Side-chain swaps in a minibinder against PqqD

The target is the pyrroloquinoline quinone biosynthesis protein PqqD, from unclassified Candidatus Omnitrophota.

Target sequence: MVSLENKFIRNNDIAWRVIDGEALVVSPKDSLIYPLNDVGARIWELLDGKRTVSDIASIICGEFEGDGKAIQDDVMDFIEDLSKAGLVNGAS

Starting binder sequence: QKIKKYKPVKIYRFQIIFKKDDGNILYIRNLDNGDVFEFDPEEFDEDGELNEDDIRYPRVASPESVDIIRRFIKLFIKKFRYILELLEKMLKR

The predicted pose of the binder on its target:
Amino acid sequence: MVSLENKFIRNNDIAWRVIDGEALVVSPKDSLIYPLNDVGARIWELLDGKRTVSDIASIICGEFEGDGKAIQDDVMDFIEDLSKAGLVNGAS
Amino acid sequence: QKIKKYKPVKIYRFQIIFKKDDGNILYIRNLDNGDVFEFDPEEFDEDGELNEDDIRYPRVASPESVDIIRRFIKLFIKKFRYILELLEKMLKR
Repeated sequence: MVSLENKFIRNNDIAWRVIDGEALVVSPKDSLIYPLNDVGARIWELLDGKRTVSDIASIICGEFEGDGKAIQDDVMDFIEDLSKAGLVNGAS
Repeated sequence: QKIKKYKPVKIYRFQIIFKKDDGNILYIRNLDNGDVFEFDPEEFDEDGELNEDDIRYPRVASPESVDIIRRFIKLFIKKFRYILELLEKMLKR
């Protein structure tokens, strides 16, 4: 469902904080906490409605050493999961 | 800026339950697999380090799940007051 040309923005109702390069994301509607590792925290910070999924994947590929195709696939899957959890919304 | 190794990203959903009558024992439930972890915040130091004799780990959890939970508890205790305040503001009705 997520395409590389889509843009996503963090839901304004979600509280979050970056702690030592990692993140805790809090969804009050679900009473859930979502810990994110350093890669996930970085992706989360980039979800500002101004960057496409492709842009985010490119930035992650530049900041982390790894297989670019695998990174792109992971970023797409991760953003889809965030969207399904109500943590981000599509932007246009 | 120094390039770090890429680590896979996954979403983990944790529910935290406070039990006032139980001496402030906290229960953390992983909603994806049903594992429940129990800990007493007073048994952790300010940096969230565990005393090996005070650890109560689920016997069914994989080593990967235990590692994730340890990192989560460490971050949670380190920022516990701030996170609790956020939760209270968001859940007030």

All structures and binding outcomes here come from prediction, and none has been measured.

Mutant 1. Y6R/F72Y changes two aromatic binder residues. Tyr6 lies against target Val39, Ile60, Phe64 and Ile71 and hydrogen-bonds to Glu65 and Asp74, while Phe72 touches target Leu24, Ile33 and Pro35. Upon the double swap, the complex is predicted to form less readily. Neither new residue can be placed reliably. Both bring polar groups to hydrophobic surfaces, but their effects cannot be separated. The starting sequence remains the working design.

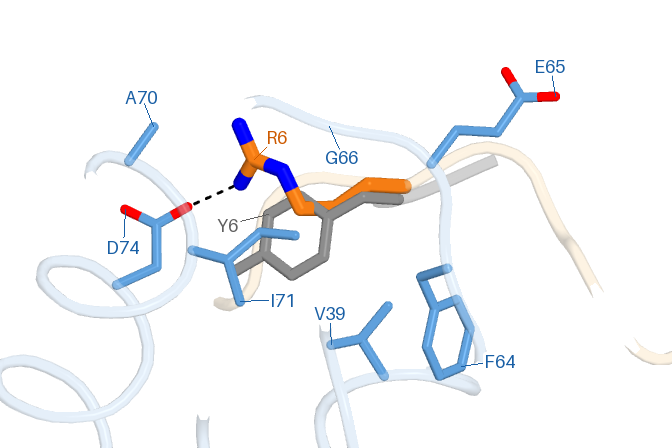
Y6R near target Val39, Phe64, Ile71 and Asp74, with the old side chain gray, the new one orange and target residues blue. The close-ups each come from a single predicted structure, whose polar contacts are dashed; only those that persist from model to model count as bonds in the text.

Mutant 2. I16L alters a residue in the binder's first strand that rests on target Ile33. The variant keeps about the same predicted affinity. Leucine makes the same contact, suggesting that the position of the branch matters little here. The swap is not kept.

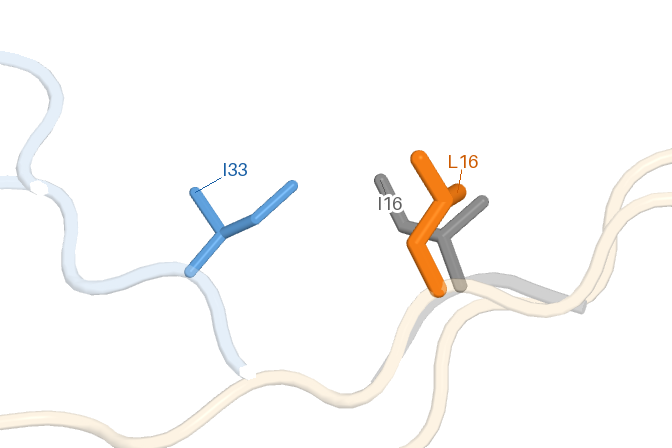
I16L beside target Ile33.

Mutant 3. K79F replaces a lysine in the binder's second helix that touches target Ile19. In this variant, the modelled bond with the target is stronger than in the working design. Phe79 reaches target Arg17 as well as Ile19, although binder Leu86 leaves target Ala15. The ring probably covers more of this strand and avoids placing a positive charge near Arg17. This mutant becomes the working design.

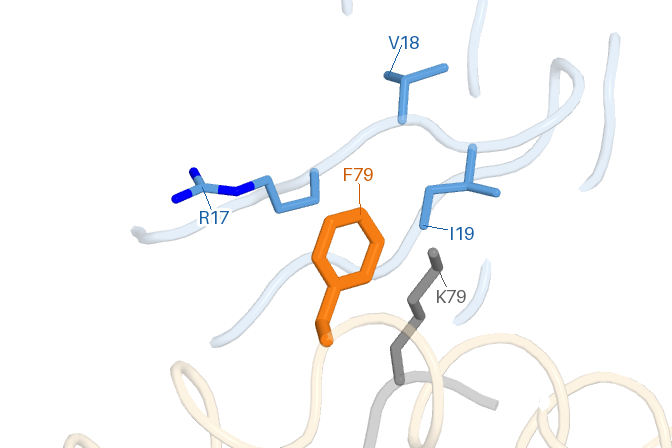
K79F with target Arg17, Val18 and Ile19.

Mutant 4. I16P/L86M changes binder Ile16, on target Ile33, and the helical Leu86, now on target Val26. Together the swaps do not appreciably alter the predicted affinity. Pro16 still meets Ile33, Met86 turns to target Ala15, and binder Arg13 picks up target Leu32. Both replacements are nonpolar, which may be enough at these sites. Neither is kept.

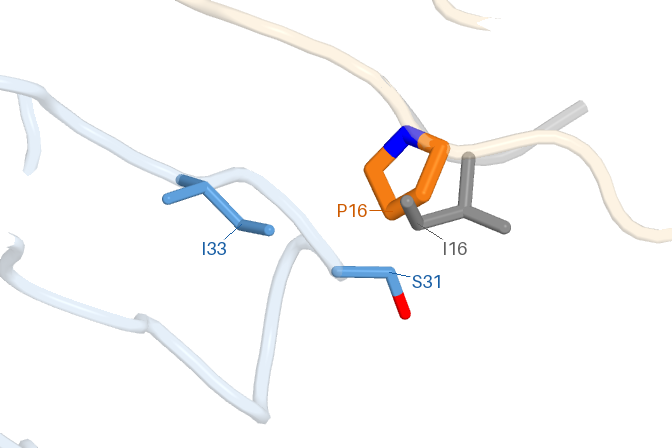
I16P near target Ser31 and Ile33.

Mutant 5. R13Y replaces the arginine in the binder's first strand that lies against target Tyr34. The model says this greatly weakens the interface. Tyr13 also lies against Tyr34, so the contacts do not explain the loss. Arginine's charge or flexibility may matter, and it stays.

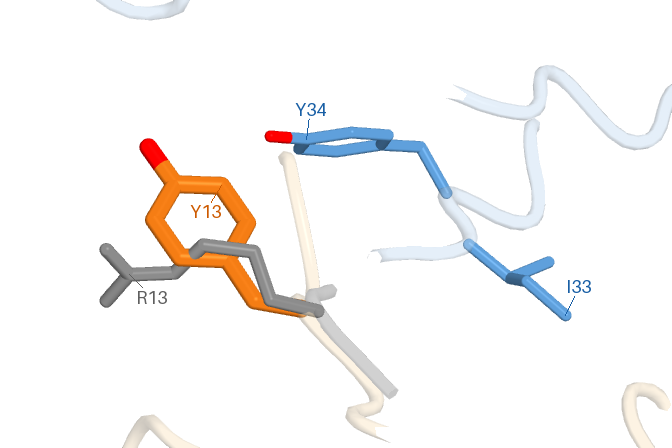
R13Y beside target Ile33 and Tyr34.

Mutant 6. M90Q changes a methionine near the binder's C-terminus that touches target Pro28 and Ser31. Upon this swap, the complex is expected to form about as readily. Gln90 meets target Pro28 and Lys29, and binder Leu87 takes over the Ser31 contact. This edge of the interface seems to accept polar and nonpolar groups alike. The working design is unchanged.

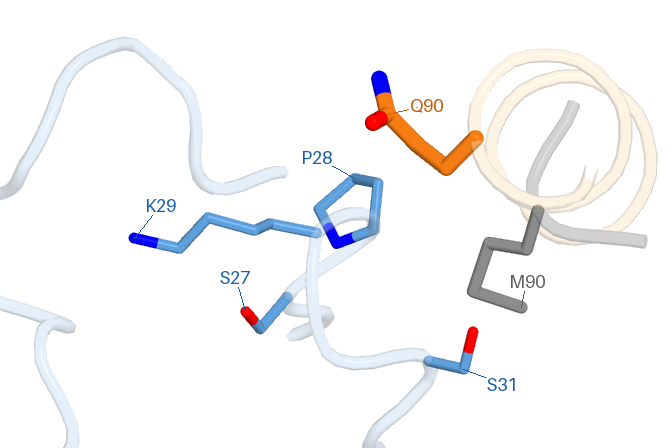
M90Q near target Pro28, Lys29 and Ser31.

Mutant 7. K4L/F79A alters binder Lys4, which touches target Phe64 and forms a backbone hydrogen bond with Glu65, and binder Phe79, which covers target Arg17 and Ile19. The variant roughly keeps its predicted affinity. Leu4 preserves both interactions, and Ala79 retains only Ile19. Binder Val9 and Leu86 gain target Ile43 and Ala15, respectively. The ring's earlier benefit may have come partly from removing lysine, or Leu4 may offset its loss. Neither swap is kept.

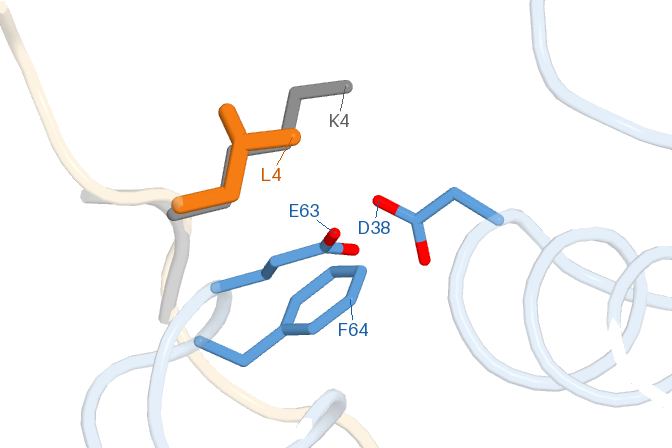
K4L near target Asp38, Glu63 and Phe64.

Mutant 8. L86I changes the binder leucine that rests on target Val26. The computed bond with the target is about as strong as in the working design. Ile86 has no lasting contact with the target, which suggests that this position contributes little. Leucine is retained.

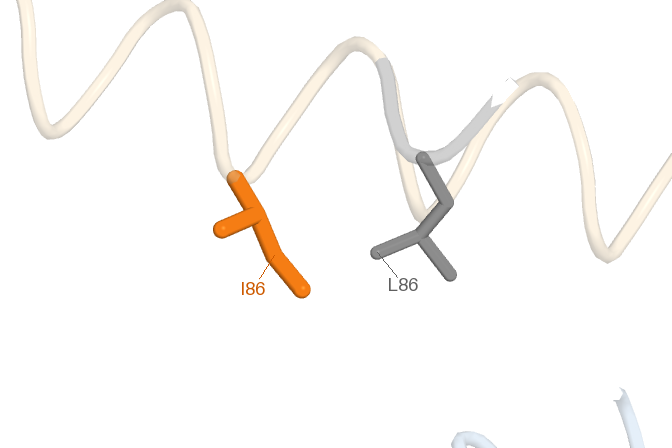
L86I, with the old binder overlaid on the new pose and no target residue close enough to draw.

Mutant 9. K74R replaces a lysine in the binder's second helix that has no consistent partner on the target. The change leaves the predicted affinity essentially unaltered. Arg74 forms a salt bridge with target Glu22, while binder Leu86 gains target Ala15 and binder Phe72 loses target Leu24. An ion pair must compete with water and may add little. The swap is not adopted.

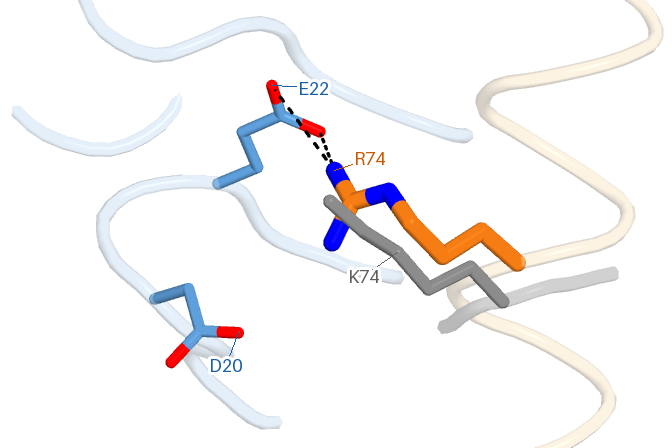
K74R near target Asp20 and Glu22.

Mutant 10. I11Y/L75S changes the binder's loop residue Ile11, which touches target Tyr34, Phe78, Asp81 and Leu82, and its helical Leu75, which touches target Glu22 and Leu24. The model says the pair greatly strengthens the interface. Tyr11 lies against target Leu36, Phe78 and Asp81 and hydrogen-bonds to Asp81, while Ser75 only grazes target Ile19. Binder Lys10 gains backbone hydrogen bonds with target Asn37, and binder Phe72 leaves target Leu24 and Ile33. Tyrosine plausibly suits a hydrophobic patch with an acidic rim, and serine may let the helix settle differently, but this mutant cannot divide the credit. It becomes the working design.

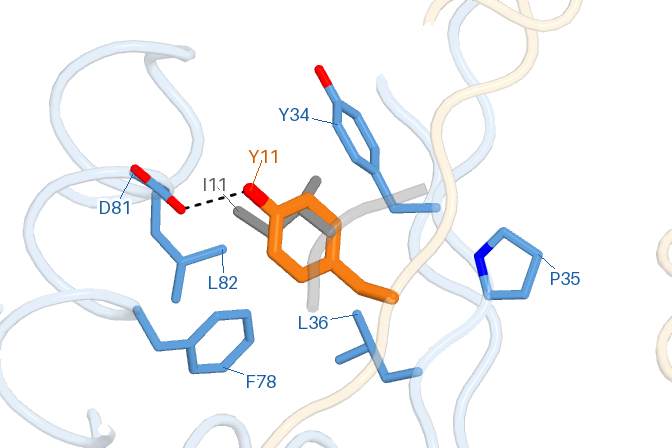
I11Y among target Tyr34, Leu36, Phe78 and Asp81.

Mutant 11. F14V/F76H replaces two binder phenylalanines. Phe14 touches target Pro35 and pairs its backbone with Ile33, while Phe76 covers target Arg17, Ile19, Ala23 and Leu24. Upon these swaps, the complex is predicted to form far less readily. Val14 keeps the backbone bond and touches both Ile33 and Pro35, but His76 retains only Ile19 and Leu24. Binder Phe72 also loses target Glu22 and Leu36. Reduced hydrophobic burial at either site could be responsible, and both phenylalanines stay.

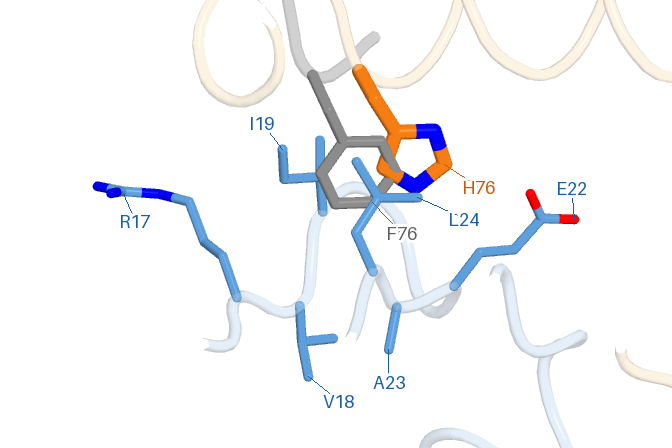
F76H with target Arg17, Ile19, Ala23 and Leu24.

Mutant 12. F79K returns binder position 79 to lysine. In the present working design, Phe79 spans target Ala15, Trp16, Arg17, Leu24 and Val26. The variant loses a great deal of predicted affinity. Lys79 reaches only target Ile19, and binder Phe80 parts from target Ile33. The ring appears to matter more now that it occupies a broad, largely nonpolar site that a charged chain fills poorly. Phe79 is retained.

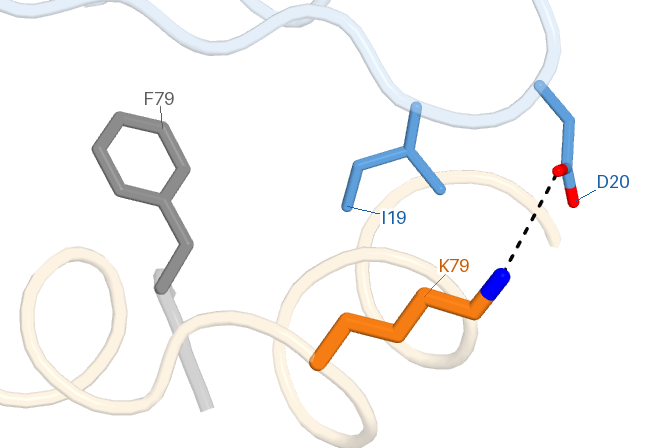
F79K near target Ile19 and Asp20, with the old binder overlaid on the new pose.

Mutant 13. K20I alters a binder loop lysine that makes no persistent contact with the target. The modelled bond is about as strong as in the working design. Ile20 finds no partner either, so its hydrophobic surface presumably goes unused. The swap is not carried forward.

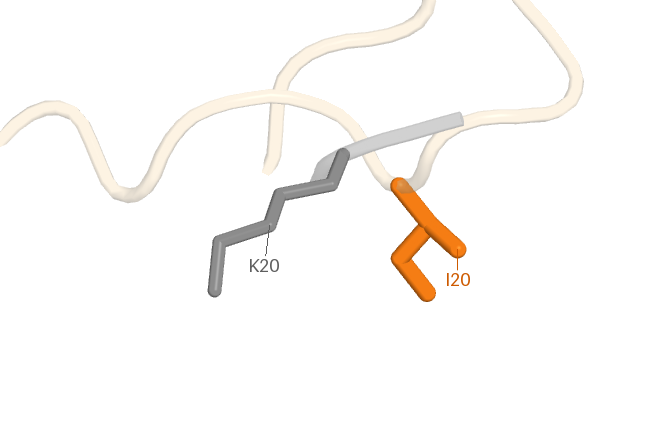
K20I, with no target residue near enough to draw.

Mutant 14. K5E/S75I changes binder Lys5, which brushes target Phe64 and Glu65, and binder Ser75, which brushes target Ile19. Together the swaps decrease the predicted affinity. Glu5 remains marginal, whereas Ile75 presses on target Ile19, Glu22, Ala23 and Leu24. Binder Phe76 loses target Arg17, Ile19 and Ala23 and moves toward Ile33. Isoleucine may be displacing the ring, although the charge reversal could also contribute. Neither swap is kept.

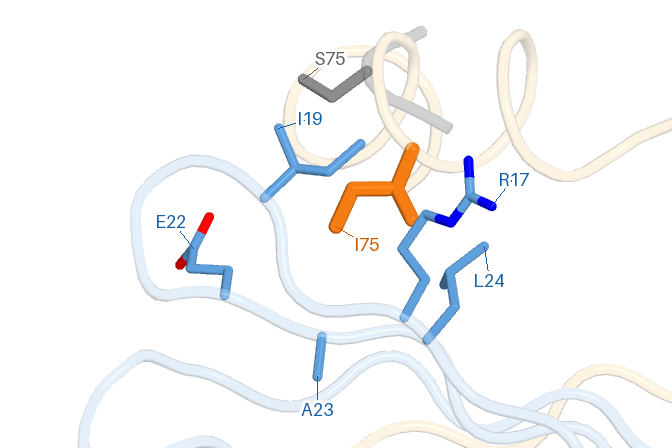
S75I with target Ile19, Glu22, Ala23 and Leu24.

Mutant 15. V9T/F79Y introduces hydroxyl groups at binder Val9, which touches target Val39, Gly40 and Phe78, and at binder Phe79, which spans the target surface around Trp16 and Val26. The model says the pair weakens the interface. Thr9 keeps valine's contacts and adds hydrogen bonds to target Asp74, but Tyr79 touches only target Arg17 and Ile19. The tyrosine hydroxyl may fit poorly where the plain ring sat, though a cost from burying threonine cannot be excluded. The working design stands.

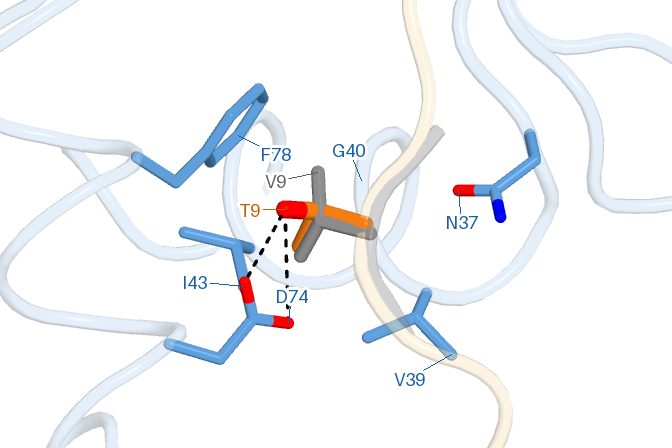
V9T near target Val39, Gly40, Asp74 and Phe78.

Mutant 16. S75I is now made alone, at the binder serine that just reaches target Ile19. Upon this swap, the complex is expected to form less readily. Ile75 contacts target Ile19 and Leu24, and binder Phe76 again gives up target Arg17, Ile19 and Ala23. Isoleucine therefore suffices for a predicted loss without K5E, probably by taking room that the neighboring ring uses better. Ser75 stays.

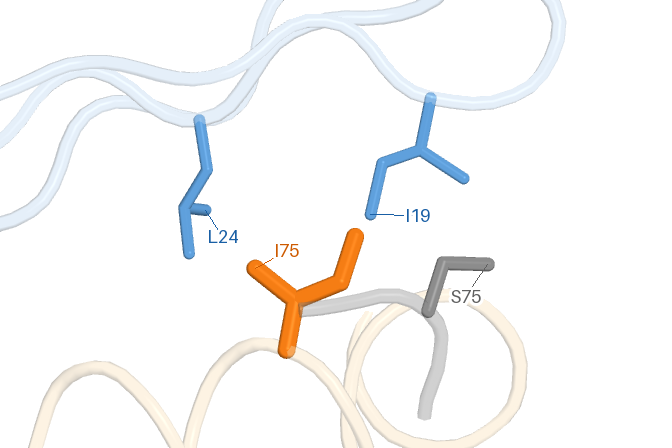
S75I beside target Ile19 and Leu24, with the old binder overlaid on the new pose.

Mutant 17. L87H replaces a leucine late in the binder's second helix that rests on target Pro28. The variant loses predicted affinity. His87 makes no stable contact, and farther along the helix binder Phe76 leaves target Arg17 and Ile19, while binder Phe72 trades target Leu36 for Leu24. Leucine's nonpolar contact may help hold the whole helix in position. The swap is not kept.

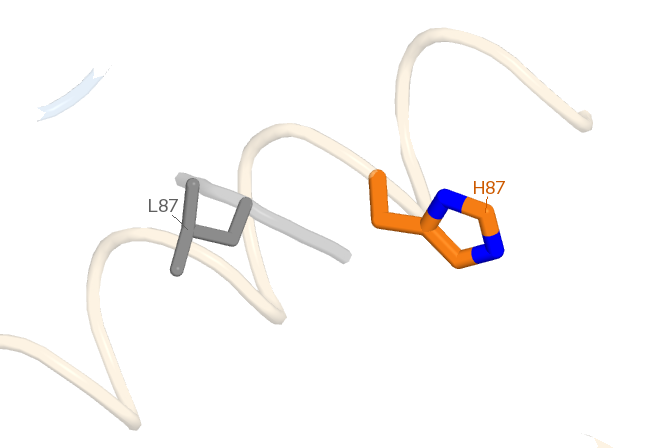
L87H, with the old binder overlaid on the new pose and no target residue within drawing range.

Mutant 18. F72M replaces the binder ring that now touches target Glu22, Pro35 and Leu36. In this variant, the computed bond with the target is weaker than in the working design. Met72 loses all three partners and meets only target Leu24. A flexible chain apparently cannot stand in for the flat ring, even though both are hydrophobic. Phe72 is retained.

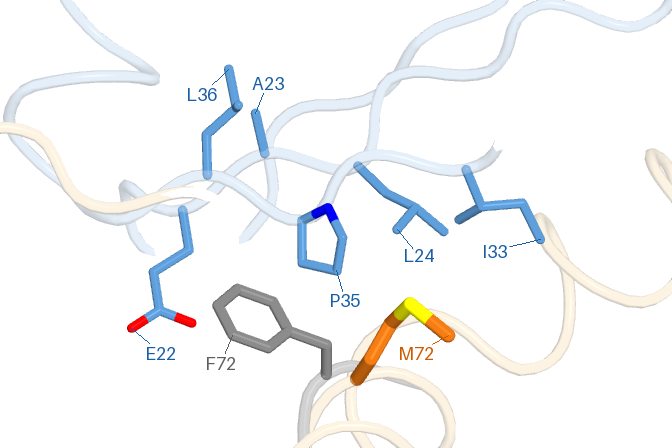
F72M among target Glu22, Leu24, Pro35 and Leu36.

The best design overall is mutant 10, which carries I11Y/L75S/K79F. Its interface is modelled with confidence, and it is predicted to bind far better than the starting design.

Final binder sequence: QKIKKYKPVKYYRFQIIFKKDDGNILYIRNLDNGDVFEFDPEEFDEDGELNEDDIRYPRVASPESVDIIRRFIKSFIKFFRYILELLEKMLKR

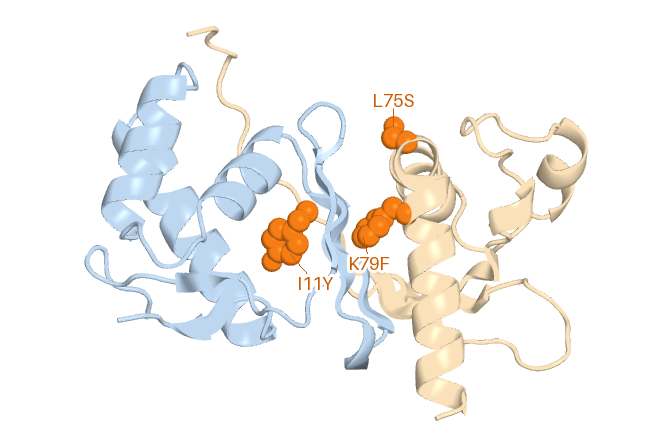
The whole final complex, with the target pale blue, the binder pale orange and the side chains that differ from the start as orange spheres.

Against this target, the predictions favor a binder that joins backbone pairing to well-placed hydrophobic groups. The binder's N-terminal loop and first strand form backbone hydrogen bonds with target Glu65, Asn37, Pro35, Ile33 and Ser31. Along this stretch, the favored design has Tyr6 near target Phe64 and Asp74, Val9 against Val39 and Phe78, Tyr11 between Phe78 and Asp81, and Phe14 on Pro35, although none of these is tested in isolation. At binder position 13, beside target Tyr34, arginine is strongly preferred to tyrosine.

On the binder's second helix, the predictions favor phenylalanine at position 72, over target Pro35 and Leu36, and at positions 76 and 79, over the target surface formed by Arg17, Ile19, Leu24 and Val26. The evidence is clearest at 79, while that at 76 comes from a double swap. Small serine is preferred to isoleucine at binder position 75, and leucine to histidine at 87, facing target Pro28. Binder positions 16, 20, 74, 86 and 90 tolerate the swaps tried but gain nothing from them. The changes to avoid are a charged residue at 79, more polar or flexible substitutes for the interface rings, and bulk that crowds binder Phe76. An added salt bridge or hydrogen bond does not necessarily improve predicted binding.